# An antibody Fv against a bacterial ester cyclase

The starting design is an antibody Fv whose heavy chain (HC) and light chain (LC) sit along a strand of a bacterial ester cyclase. All structures and binding outcomes here are computed by a model rather than measured.

Target: MMSNLSSLEITSEYVAALAAGDTERMNALRTPDFELDFVYGDASASGPLSSEETKQFWPSWLIGFPEMDYEVTRTIAAEDVVVTQWVFMGTHSQPLGPPIFEPVVKPTGRTIMFRGVSIYEISDGLITHETTYLDLATLMVELGIEP

Starting design: VH: EVQLVESGGGLVQPGGSLRLSCAASGFTLSTGYMNWVRQAPGKGLEWVGEIKPLRHEYTTHYAESVKGRFTISRDDSKNSLYLQMNSLKTEDTAVYYCARLKEARYYGVNPDDNKAPWGQGTTVTVSS VL: DIVMTQTPLSLSVTPGQPASISCKSSQSLLAQDAATKLNWVLQKPGQSPQRLIYEVSNRDSGVPDRFSGSGSGTDFTLKISRVEAEDVGVYYCMQSLEGTTFGQGTKLEIK

Co-folded model of the target and the binder:
């Protein structure tokens, strides 16, 4: 465990792991009681994802975009909270399936690009909570999914 | 093996034009911030300009000494970078390198995507 | 424009001894993404430049651990713990915050 790292350093390592598609490194940086709150989940009446659900979420997303590009464009840091603004770009070349999509979304071959904001809460060198707001409308349109 | 290879250098008179090319092999240019850097004989390195990747709309930024005269472009489908040089001056005489100078935050499909390769350079001589 | 100032401009070192190069920027290199955009580049005799260190202290792949970078804000240092013959060349600090600017270069030679 990386003790004595600042919230910024922990978050930077987590985001670097995400950008590298390294889900095992991401898993190692979250607490056992971690929650992932994607804002779009409110419409489905779903609560935040648990730590175990998050472990399944990221591989399912990343497999659909094996050559994704993820860049943090702004970071605002406080003692135990870090906010990132980012851009995601990826070509949808593999199926997107559960738990994110049911039924499976077959590869569209489309390149999608959308922006978002993530809020990370850090305690004792690990991330305990993430809230992510994203441009869901752009994501859905670019994947060819009607609202 | 990751490589950048410049071409198109040569002798040109003041006021003339020249177009340089940079071909990448062993990696893709499409996600990278790409740069031209020059080195006058016996001098240090001088940045010429940058072109950003598609996620930043291919925007460009130039050193003041070349702004308005030089244009950087890229063709990601050909894995190539270009430098169009117009209104050349004797002080533009240099070896021109293409390079990836910024760290690109890529997912780790290809470990070479984190490298910062430089080409071997192509010589431009501006002389009467 | 961000000005990068290196000292010394020339350095002659006995093999096995340490070397240190200072770089100062005319303004902070801390970016909005919270990374400090300071890099070190080496040009060996007759070769193209190669990056050694990015974001102040991160060694590129294949760079020996005798090279280390440090600093913050506007003051940065490259250290070589034990200089070897293969380390000769010109070392440049380089900012990548607003465009790119190189320092003047520090020529490292072996005594």
């Amino acid at each position: 465990m990386m003790s004595n790292l600042s919230s910024l350093e922990i978050t930077s390592e987590y985001v670097a792991a995400l950008a590298a598609g390294d889900t095992e490194r991401m898993n190692a940086l979250r607490t056992p009681d971690f929650e992932l709150d994607f804002v779009y989940g409110d419409a489905s009446a779903s609560g935040p994802l648990s730590s175990e659900e998050t472990k399944q979420f990221w591989p399912s997303w990343l497999i659909g975009f094996p050559e994704m590009d993820y860049e943090v464009t702004r970071t605002i840091a406080a003692e135990d909270v870090v906010v990132t603004q980012w851009v995601f770009m990826g070509t949808h070349s593999q199926p997107l399936g559960p738990p994110i999509f049911e039924p499976v979304v077959k590869p569209t071959g489309r390149t999608i690009m959308f922006r978002g904001v993530s809020i990370y809460e850090i305690s004792d060198g690990l991330i305990t909570h993430e809230t992510t707001y994203l441009d869901l409308a752009t994501l859905m349109v670019e994947l060819g999914i009607e609202p | 093996e990751v490589q950048l290879v410049e071409s198109g250098g040569g002798l040109v008179q003041p006021g003339g034009s020249l177009r340089l090319s940079c071909a990448a092999s062993g990696f893709t240019l499409s996600t990278g911030y790409m740069n031209w850097v020059r080195q006058a004989p016996g001098k240090g390195l001088e940045w010429v300009g940058e072109i950003k990747p598609l996620r930043h709309e291919y925007t460009t930024h130039y050193a003041e000494s070349v702004k308005g005269r030089f244009t950087i472009s890229r063709d990601d489908s050909k894995n190539s970078l270009y430098l169009q040089m117009n209104s050349l001056k004797t002080e533009d005489t240099a070896v021109y390198y293409c390079a990836r100078l910024k760290e690109a935050r890529y997912y780790g499909v290809n470990p070479d995507d984190n490298k910062a390769p430089w080409g071997q350079g192509t010589t431009v001589t501006v002389s009467s | 424009d961000i000005v990068m100032t290196q000292t010394p401009l020339s350095l002659s070192v006995t093999p096995g001894q340490p070397a240190s190069i200072s770089c100062k920027s005319s303004q902070s290199l801390l970016a909005q993404d919270a990374a400090t955009k300071l890099n070190w580049v080496l040009q060996k005799p007759g070769q193209s430049p190669q990056r050694l260190i990015y974001e102040v202290s991160n060694r590129d792949s294949g760079v020996p651990d005798r090279f280390s970078g440090s600093g913050s804000g506007t003051d940065f240092t490259l250290k070589i713990s034990r200089v070897e013959a293969e380390d000769v060349g010109v070392y440049y600090c380089m900012q990548s915050l607003e465009g790119t600017t190189f320092g003047q270069g520090t020529k490292l030679e072996i005594k």

Numbering runs sequentially along each chain, without an antibody scheme. Binder residues are marked HC or LC, and unmarked residues belong to the target.

HC Tyr33 and HC His56 hydrogen-bond to Glu71, while HC Arg55 forms salt bridges with Asp69 and Glu71. HC Thr31 rests against Asp69, and HC Leu54 against Met89. Farther along the strand, LC Gln32 and LC Asp33 make backbone hydrogen bonds to Thr75, and LC Ala34 lies against Leu8 and Thr75. Each step is compared with the best design so far, called the working design.

## Around the acidic strand

Problem 1. What happens when HC His56Leu in CDR-H2, HC Gly108Asp in CDR-H3 and LC Asp33Tyr in CDR-L1 are combined?

Solution. The variant scores below the starting design, which stays. Before the swaps, HC His56 bonds to Glu71, HC Gly108 grazes Ala19 and Ala20, and LC Asp33 contacts Val72 and Thr75. The variant has no reliable placement, so its contacts are unknown. Leucine cannot supply histidine's hydrogen bond, but any of the swaps could be responsible.

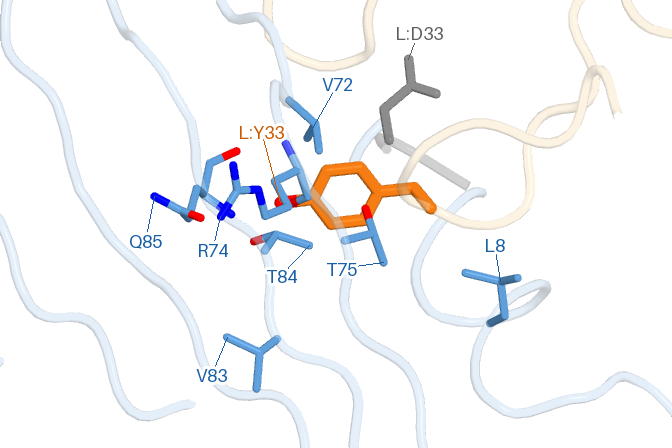
LC Asp33Tyr is overlaid on the earlier pose near Val72, Arg74 and Thr75, with the old side chain gray, the new one orange and target residues blue. The close-ups each come from a single predicted structure, whose polar contacts are dashed; the text goes by what most predictions agree on, which may be fewer bonds.

Problem 2. How does HC His56Arg fare alone?

Solution. It is predicted to be helpful and enters the working design. Histidine's hydrogen bond and packing with Glu71 give way to a salt bridge, and elsewhere HC Tyr107 gains contact with Ala16. A positive side chain plausibly suits this acidic stretch.

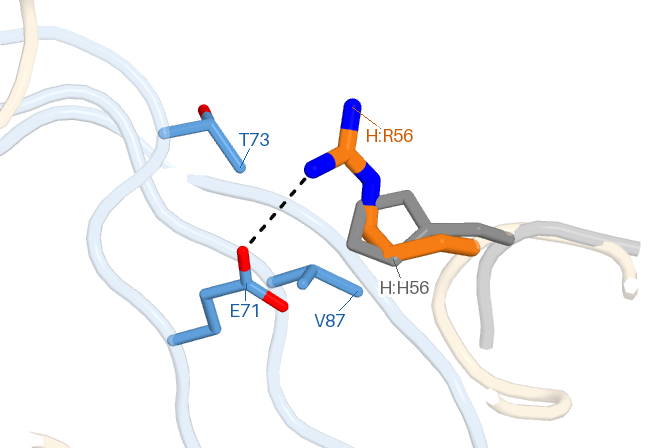
HC His56Arg is shown with Glu71, Thr73 and Val87.

Problem 3. What does the neighbouring swap HC Arg55Tyr do?

Solution. Predicted binding is much weaker, so arginine stays. In the working design it pairs with Asp69 and Glu71 and also lies against Val87 and Met89. The tyrosine variant cannot be placed with confidence. A ring could offer packing but no positive charge, which suggests that the salt bridges matter.

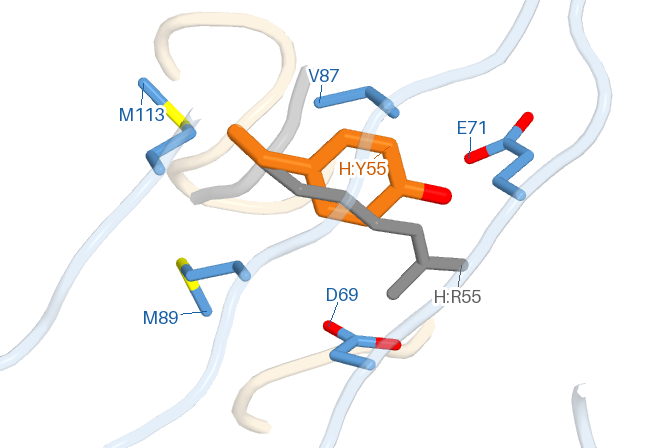
HC Arg55Tyr is overlaid on the earlier pose beside Asp69, Glu71, Val87 and Met89.

## Between the strand and the helices

Problem 4. What follows from HC Arg105Tyr and HC Val109Tyr in CDR-H3, together with LC Ala34Met?

Solution. The predicted effect is strongly negative, and none is kept. Beforehand, HC Arg105 only brushes Ser12, HC Val109 shares a backbone hydrogen bond with Ala19 and touches Glu67, and LC Ala34 fits against Leu8 and Thr75. No dependable pose emerges afterwards. Enlarging the valine and alanine may crowd the interface, though the effects cannot be separated.

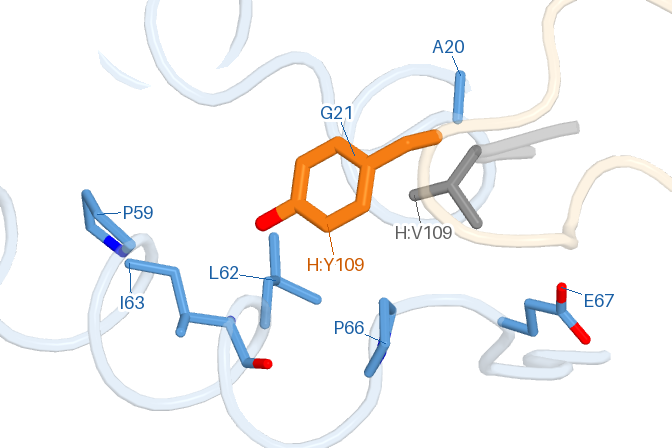
HC Val109Tyr is shown with Ala20, Gly21, Leu62, Pro66 and Glu67.

Problem 5. How do HC Arg55Lys, HC Gly108Ser and HC Val109Leu perform together?

Solution. They score far below the working design and are dropped. The original residues provide, respectively, salt bridges to Asp69 and Glu71, light contact with Ala19 and Ala20, and a backbone bond to Ala19. Where their replacements sit is uncertain. Lysine keeps the charge but lacks arginine's broad, forked tip, so it may bridge the acids less well. The CDR-H3 swaps could also be to blame.

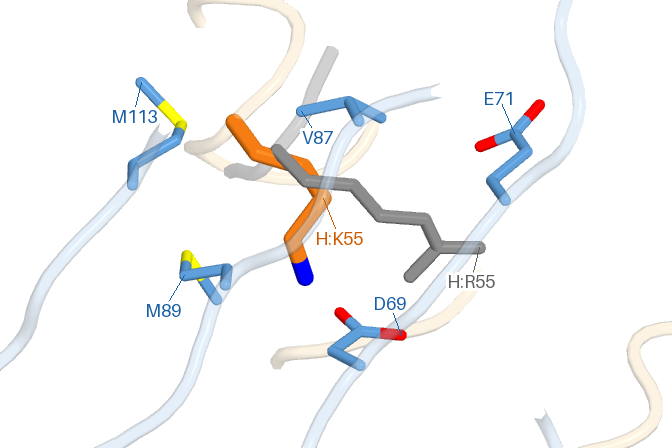
HC Arg55Lys is overlaid on the earlier pose near Asp69, Glu71, Val87 and Met113.

Problem 6. What is the effect of HC Tyr33Arg in CDR-H1?

Solution. This swap is predicted to be very harmful, and tyrosine remains. Tyrosine both leans on Glu71 and hydrogen-bonds to it, whereas the arginine variant has no trustworthy pose. A nearby acid is apparently not reason enough to add positive charge. The ring's shape may matter, or a new arginine may repel HC Arg55 and HC Arg56.

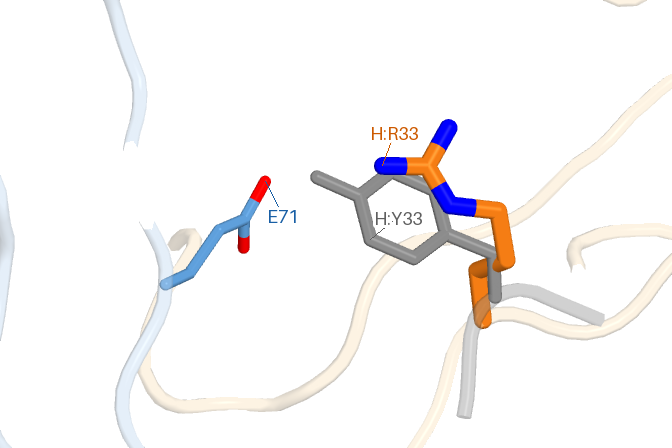
HC Tyr33Arg is overlaid on the earlier pose next to Glu71.

## CDR-H3 and the helical surface

Problem 7. What does HC Gly108Glu do by itself?

Solution. The variant is predicted to bind far more weakly and is set aside. Glycine sits just within reach of Ala19 and Ala20, while glutamate's contacts cannot be assigned reliably. These alanines offer no partner for a negative charge, a likely difficulty that may also apply to the aspartate in step 1.

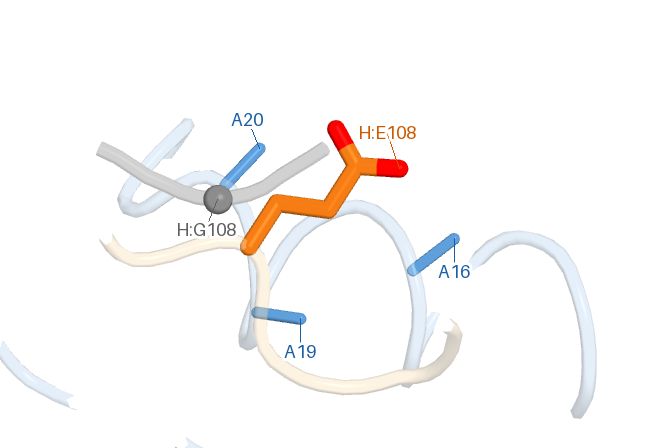
HC Gly108Glu is overlaid on the earlier pose by Ala16, Ala19 and Ala20.

Problem 8. How does the design respond to HC Tyr107Leu?

Solution. The swap is predicted to be harmless but brings no clear gain, so the working design keeps tyrosine. Tyrosine rests on Ala16, whereas leucine only skims Ala19. Meanwhile HC Tyr106 gains packing against Val15, Ala16 and Val72, and HC Val109 loses contact with Glu67. The neighbouring ring seems to compensate by covering the helix.

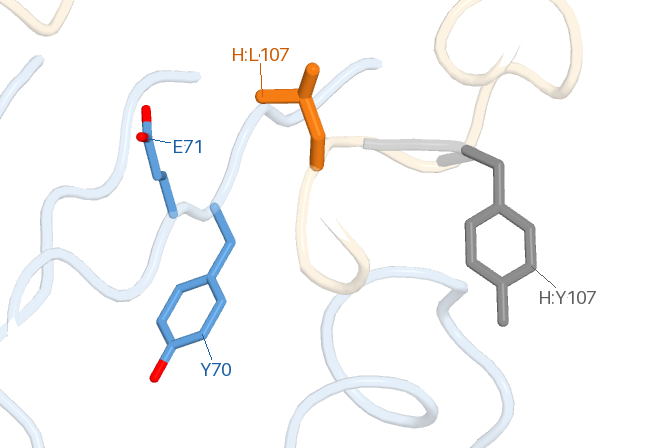
HC Tyr107Leu is shown near Tyr70 and Glu71, with the old binder overlaid on the new pose.

Problem 9. What comes of combining HC Tyr106Asn, HC Tyr107Phe and LC Ala34Tyr?

Solution. Predicted binding is weaker, and the working design is unchanged. In that design HC Tyr106 lightly touches Tyr70 and Glu71, HC Tyr107 meets Ala16, and LC Ala34 nestles against Leu8 and Thr75. The variant's placement is unresolved. As in step 4, a bulky residue replaces LC Ala34, hinting at limited room there, but neither step isolates that swap.

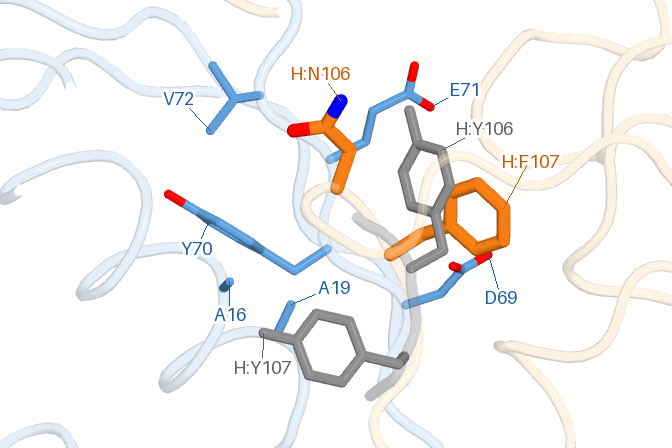
HC Tyr107Phe and HC Tyr106Asn are overlaid on the earlier pose near Ala16, Ala19, Tyr70 and Glu71.

Problem 10. Where do HC Tyr33Trp, HC Tyr106Arg and HC Tyr107Phe leave the design?

Solution. The combination scores far below the working design and is not carried forward. The swaps affect, respectively, a hydrogen bond to Glu71, marginal contact with Tyr70 and Glu71, and packing against Ala16. Tryptophan may be unable to reproduce the bonding geometry of HC Tyr33, but without a credible new pose the cause remains open.

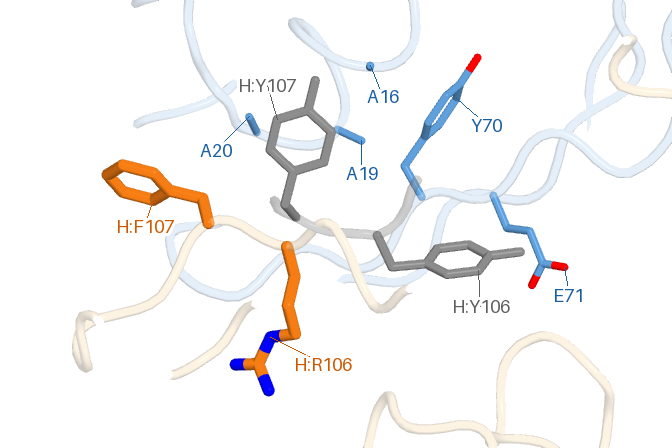
HC Tyr107Phe and HC Tyr106Arg are overlaid on the earlier pose beside Ala16, Ala20, Tyr70 and Glu71.

Problem 11. What changes with HC Val109Arg?

Solution. The variant is predicted to bind more tightly and becomes the working design. Arginine retains valine's backbone bond to Ala19 and trades contact with Glu67 for packing against Ala20, Pro66 and Met68. It also hydrogen-bonds to the backbones of Leu62 and Phe65, while HC Arg105 gains packing against Val72. Arginine probably suits this site because its long stem covers nonpolar surface while its tip reaches backbone carbonyls, with no acidic partner needed.

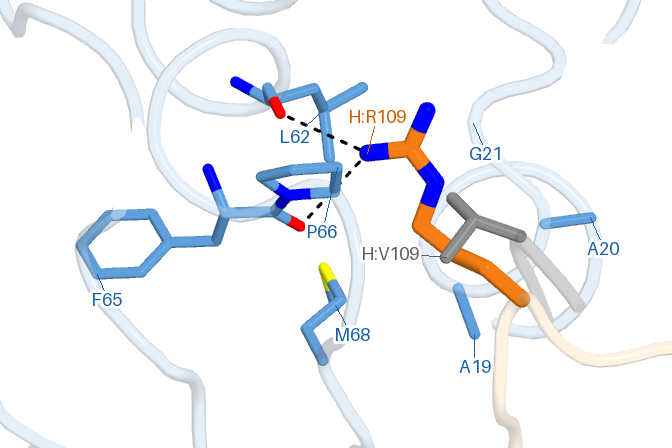
HC Val109Arg is shown among Ala19, Ala20, Leu62, Phe65, Pro66 and Met68.

## Along the strand from Thr75 to Tyr70

Problem 12. How does LC Asp33His affect the design?

Solution. Its predicted effect is strongly negative, so aspartate stays. The backbone bond to Thr75 is replaced by a hydrogen bond to the backbone of Val72 and packing against Val72 and Thr73. HC Arg56 also gains contact with Thr73. However, HC Arg105 loses both its backbone bond and its packing with Val72, and HC Tyr107 leaves Val15. Histidine appears to compete with CDR-H3 for the strand, gaining local contacts at another loop's expense.

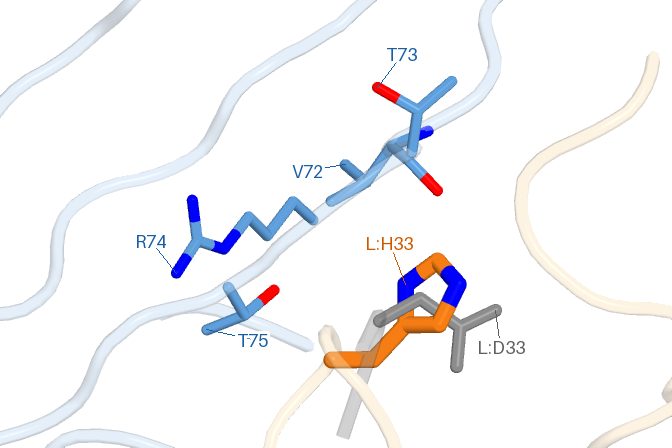
LC Asp33His is shown with Val72, Thr73, Arg74 and Thr75.

Problem 13. What results from HC Arg56His, HC Tyr106Val and HC Gly108Val together?

Solution. Predicted binding is much stronger, and all three enter the working design. HC His56 replaces the salt bridge to Glu71 with a hydrogen bond and keeps the packing. HC Val106 sits against Glu71, which tyrosine only brushes. HC Val108, like glycine, makes just glancing contact with Ala19, Ala20, Met68 and Asp69.

Elsewhere, HC Tyr107 gains packing against Tyr70 and loses it against Ala19. HC Arg109 adds a hydrogen bond to the backbone of Ala19 and contact with Gly21, while HC Arg55 loses packing against Asp69 but keeps the salt bridge. The branched valines may stiffen CDR-H3 in a suitable shape, although no single swap can take the credit. In particular, this step does not show that histidine outperforms arginine, which scores above it in step 2.

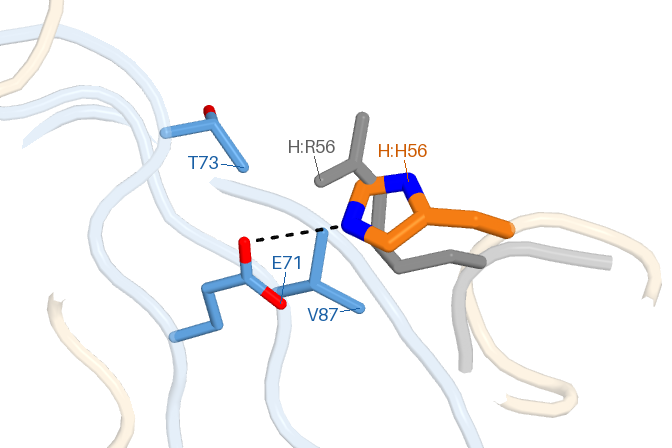
HC Arg56His is shown with Glu71, Thr73 and Val87.

Problem 14. What does HC Tyr107Phe do on its own?

Solution. It is predicted to be very harmful, and tyrosine is retained. Tyrosine lies against Val15, Ala16 and Tyr70 and shares a backbone bond with Tyr70. With phenylalanine the binder adopts a different pose, placing the ring among residues including Phe38, Tyr40, Trp61 and Phe101, with a backbone bond to Tyr40. The contacts do not explain why removing a hydroxyl matters so much, especially as leucine is tolerated in the earlier loop of step 8.

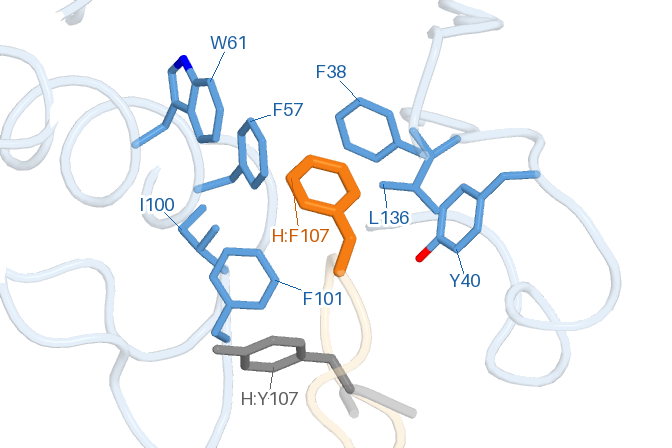
HC Tyr107Phe is shown near Phe38, Tyr40, Trp61 and Phe101, with the old binder overlaid on the new pose.

## The whole interface

The best design in the series is that of step 13, which scores far above the start and has a confidently predicted interface. It carries HC Tyr106Val, HC Gly108Val and HC Val109Arg, with HC position 56 back at histidine.

Final design: VH: EVQLVESGGGLVQPGGSLRLSCAASGFTLSTGYMNWVRQAPGKGLEWVGEIKPLRHEYTTHYAESVKGRFTISRDDSKNSLYLQMNSLKTEDTAVYYCARLKEARVYVRNPDDNKAPWGQGTTVTVSS VL: DIVMTQTPLSLSVTPGQPASISCKSSQSLLAQDAATKLNWVLQKPGQSPQRLIYEVSNRDSGVPDRFSGSGSGTDFTLKISRVEAEDVGVYYCMQSLEGTTFGQGTKLEIK

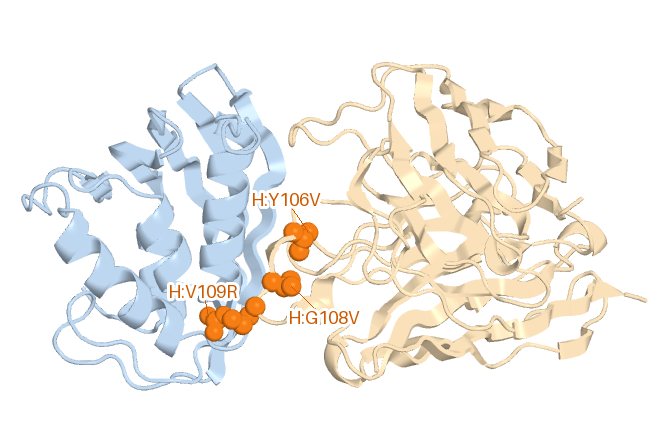
The final complex is shown with the target pale blue, the binder pale orange and side chains that differ from the start as orange spheres.

The predictions favor a binder that surrounds Glu71 with hydrogen-bonding partners: tyrosine at HC 33, arginine at HC 55 to reach Asp69 as well, and histidine or arginine at HC 56. Backbone bonds line the same strand, from HC Tyr107 to Tyr70, HC Arg105 to Val72, and LC Gln32 and LC Asp33 to Thr75. Toward the helices, the predictions favor tyrosine at HC 107 and arginine at HC 109, which reaches the backbones of Ala19, Leu62 and Phe65. Valines at HC 106 and HC 108 are supported as part of a combination.

They argue against tyrosine at HC 55, arginine at HC 33, an acid at HC 108, phenylalanine at HC 107 and histidine at LC 33. More tentatively, they favor keeping LC 34 small.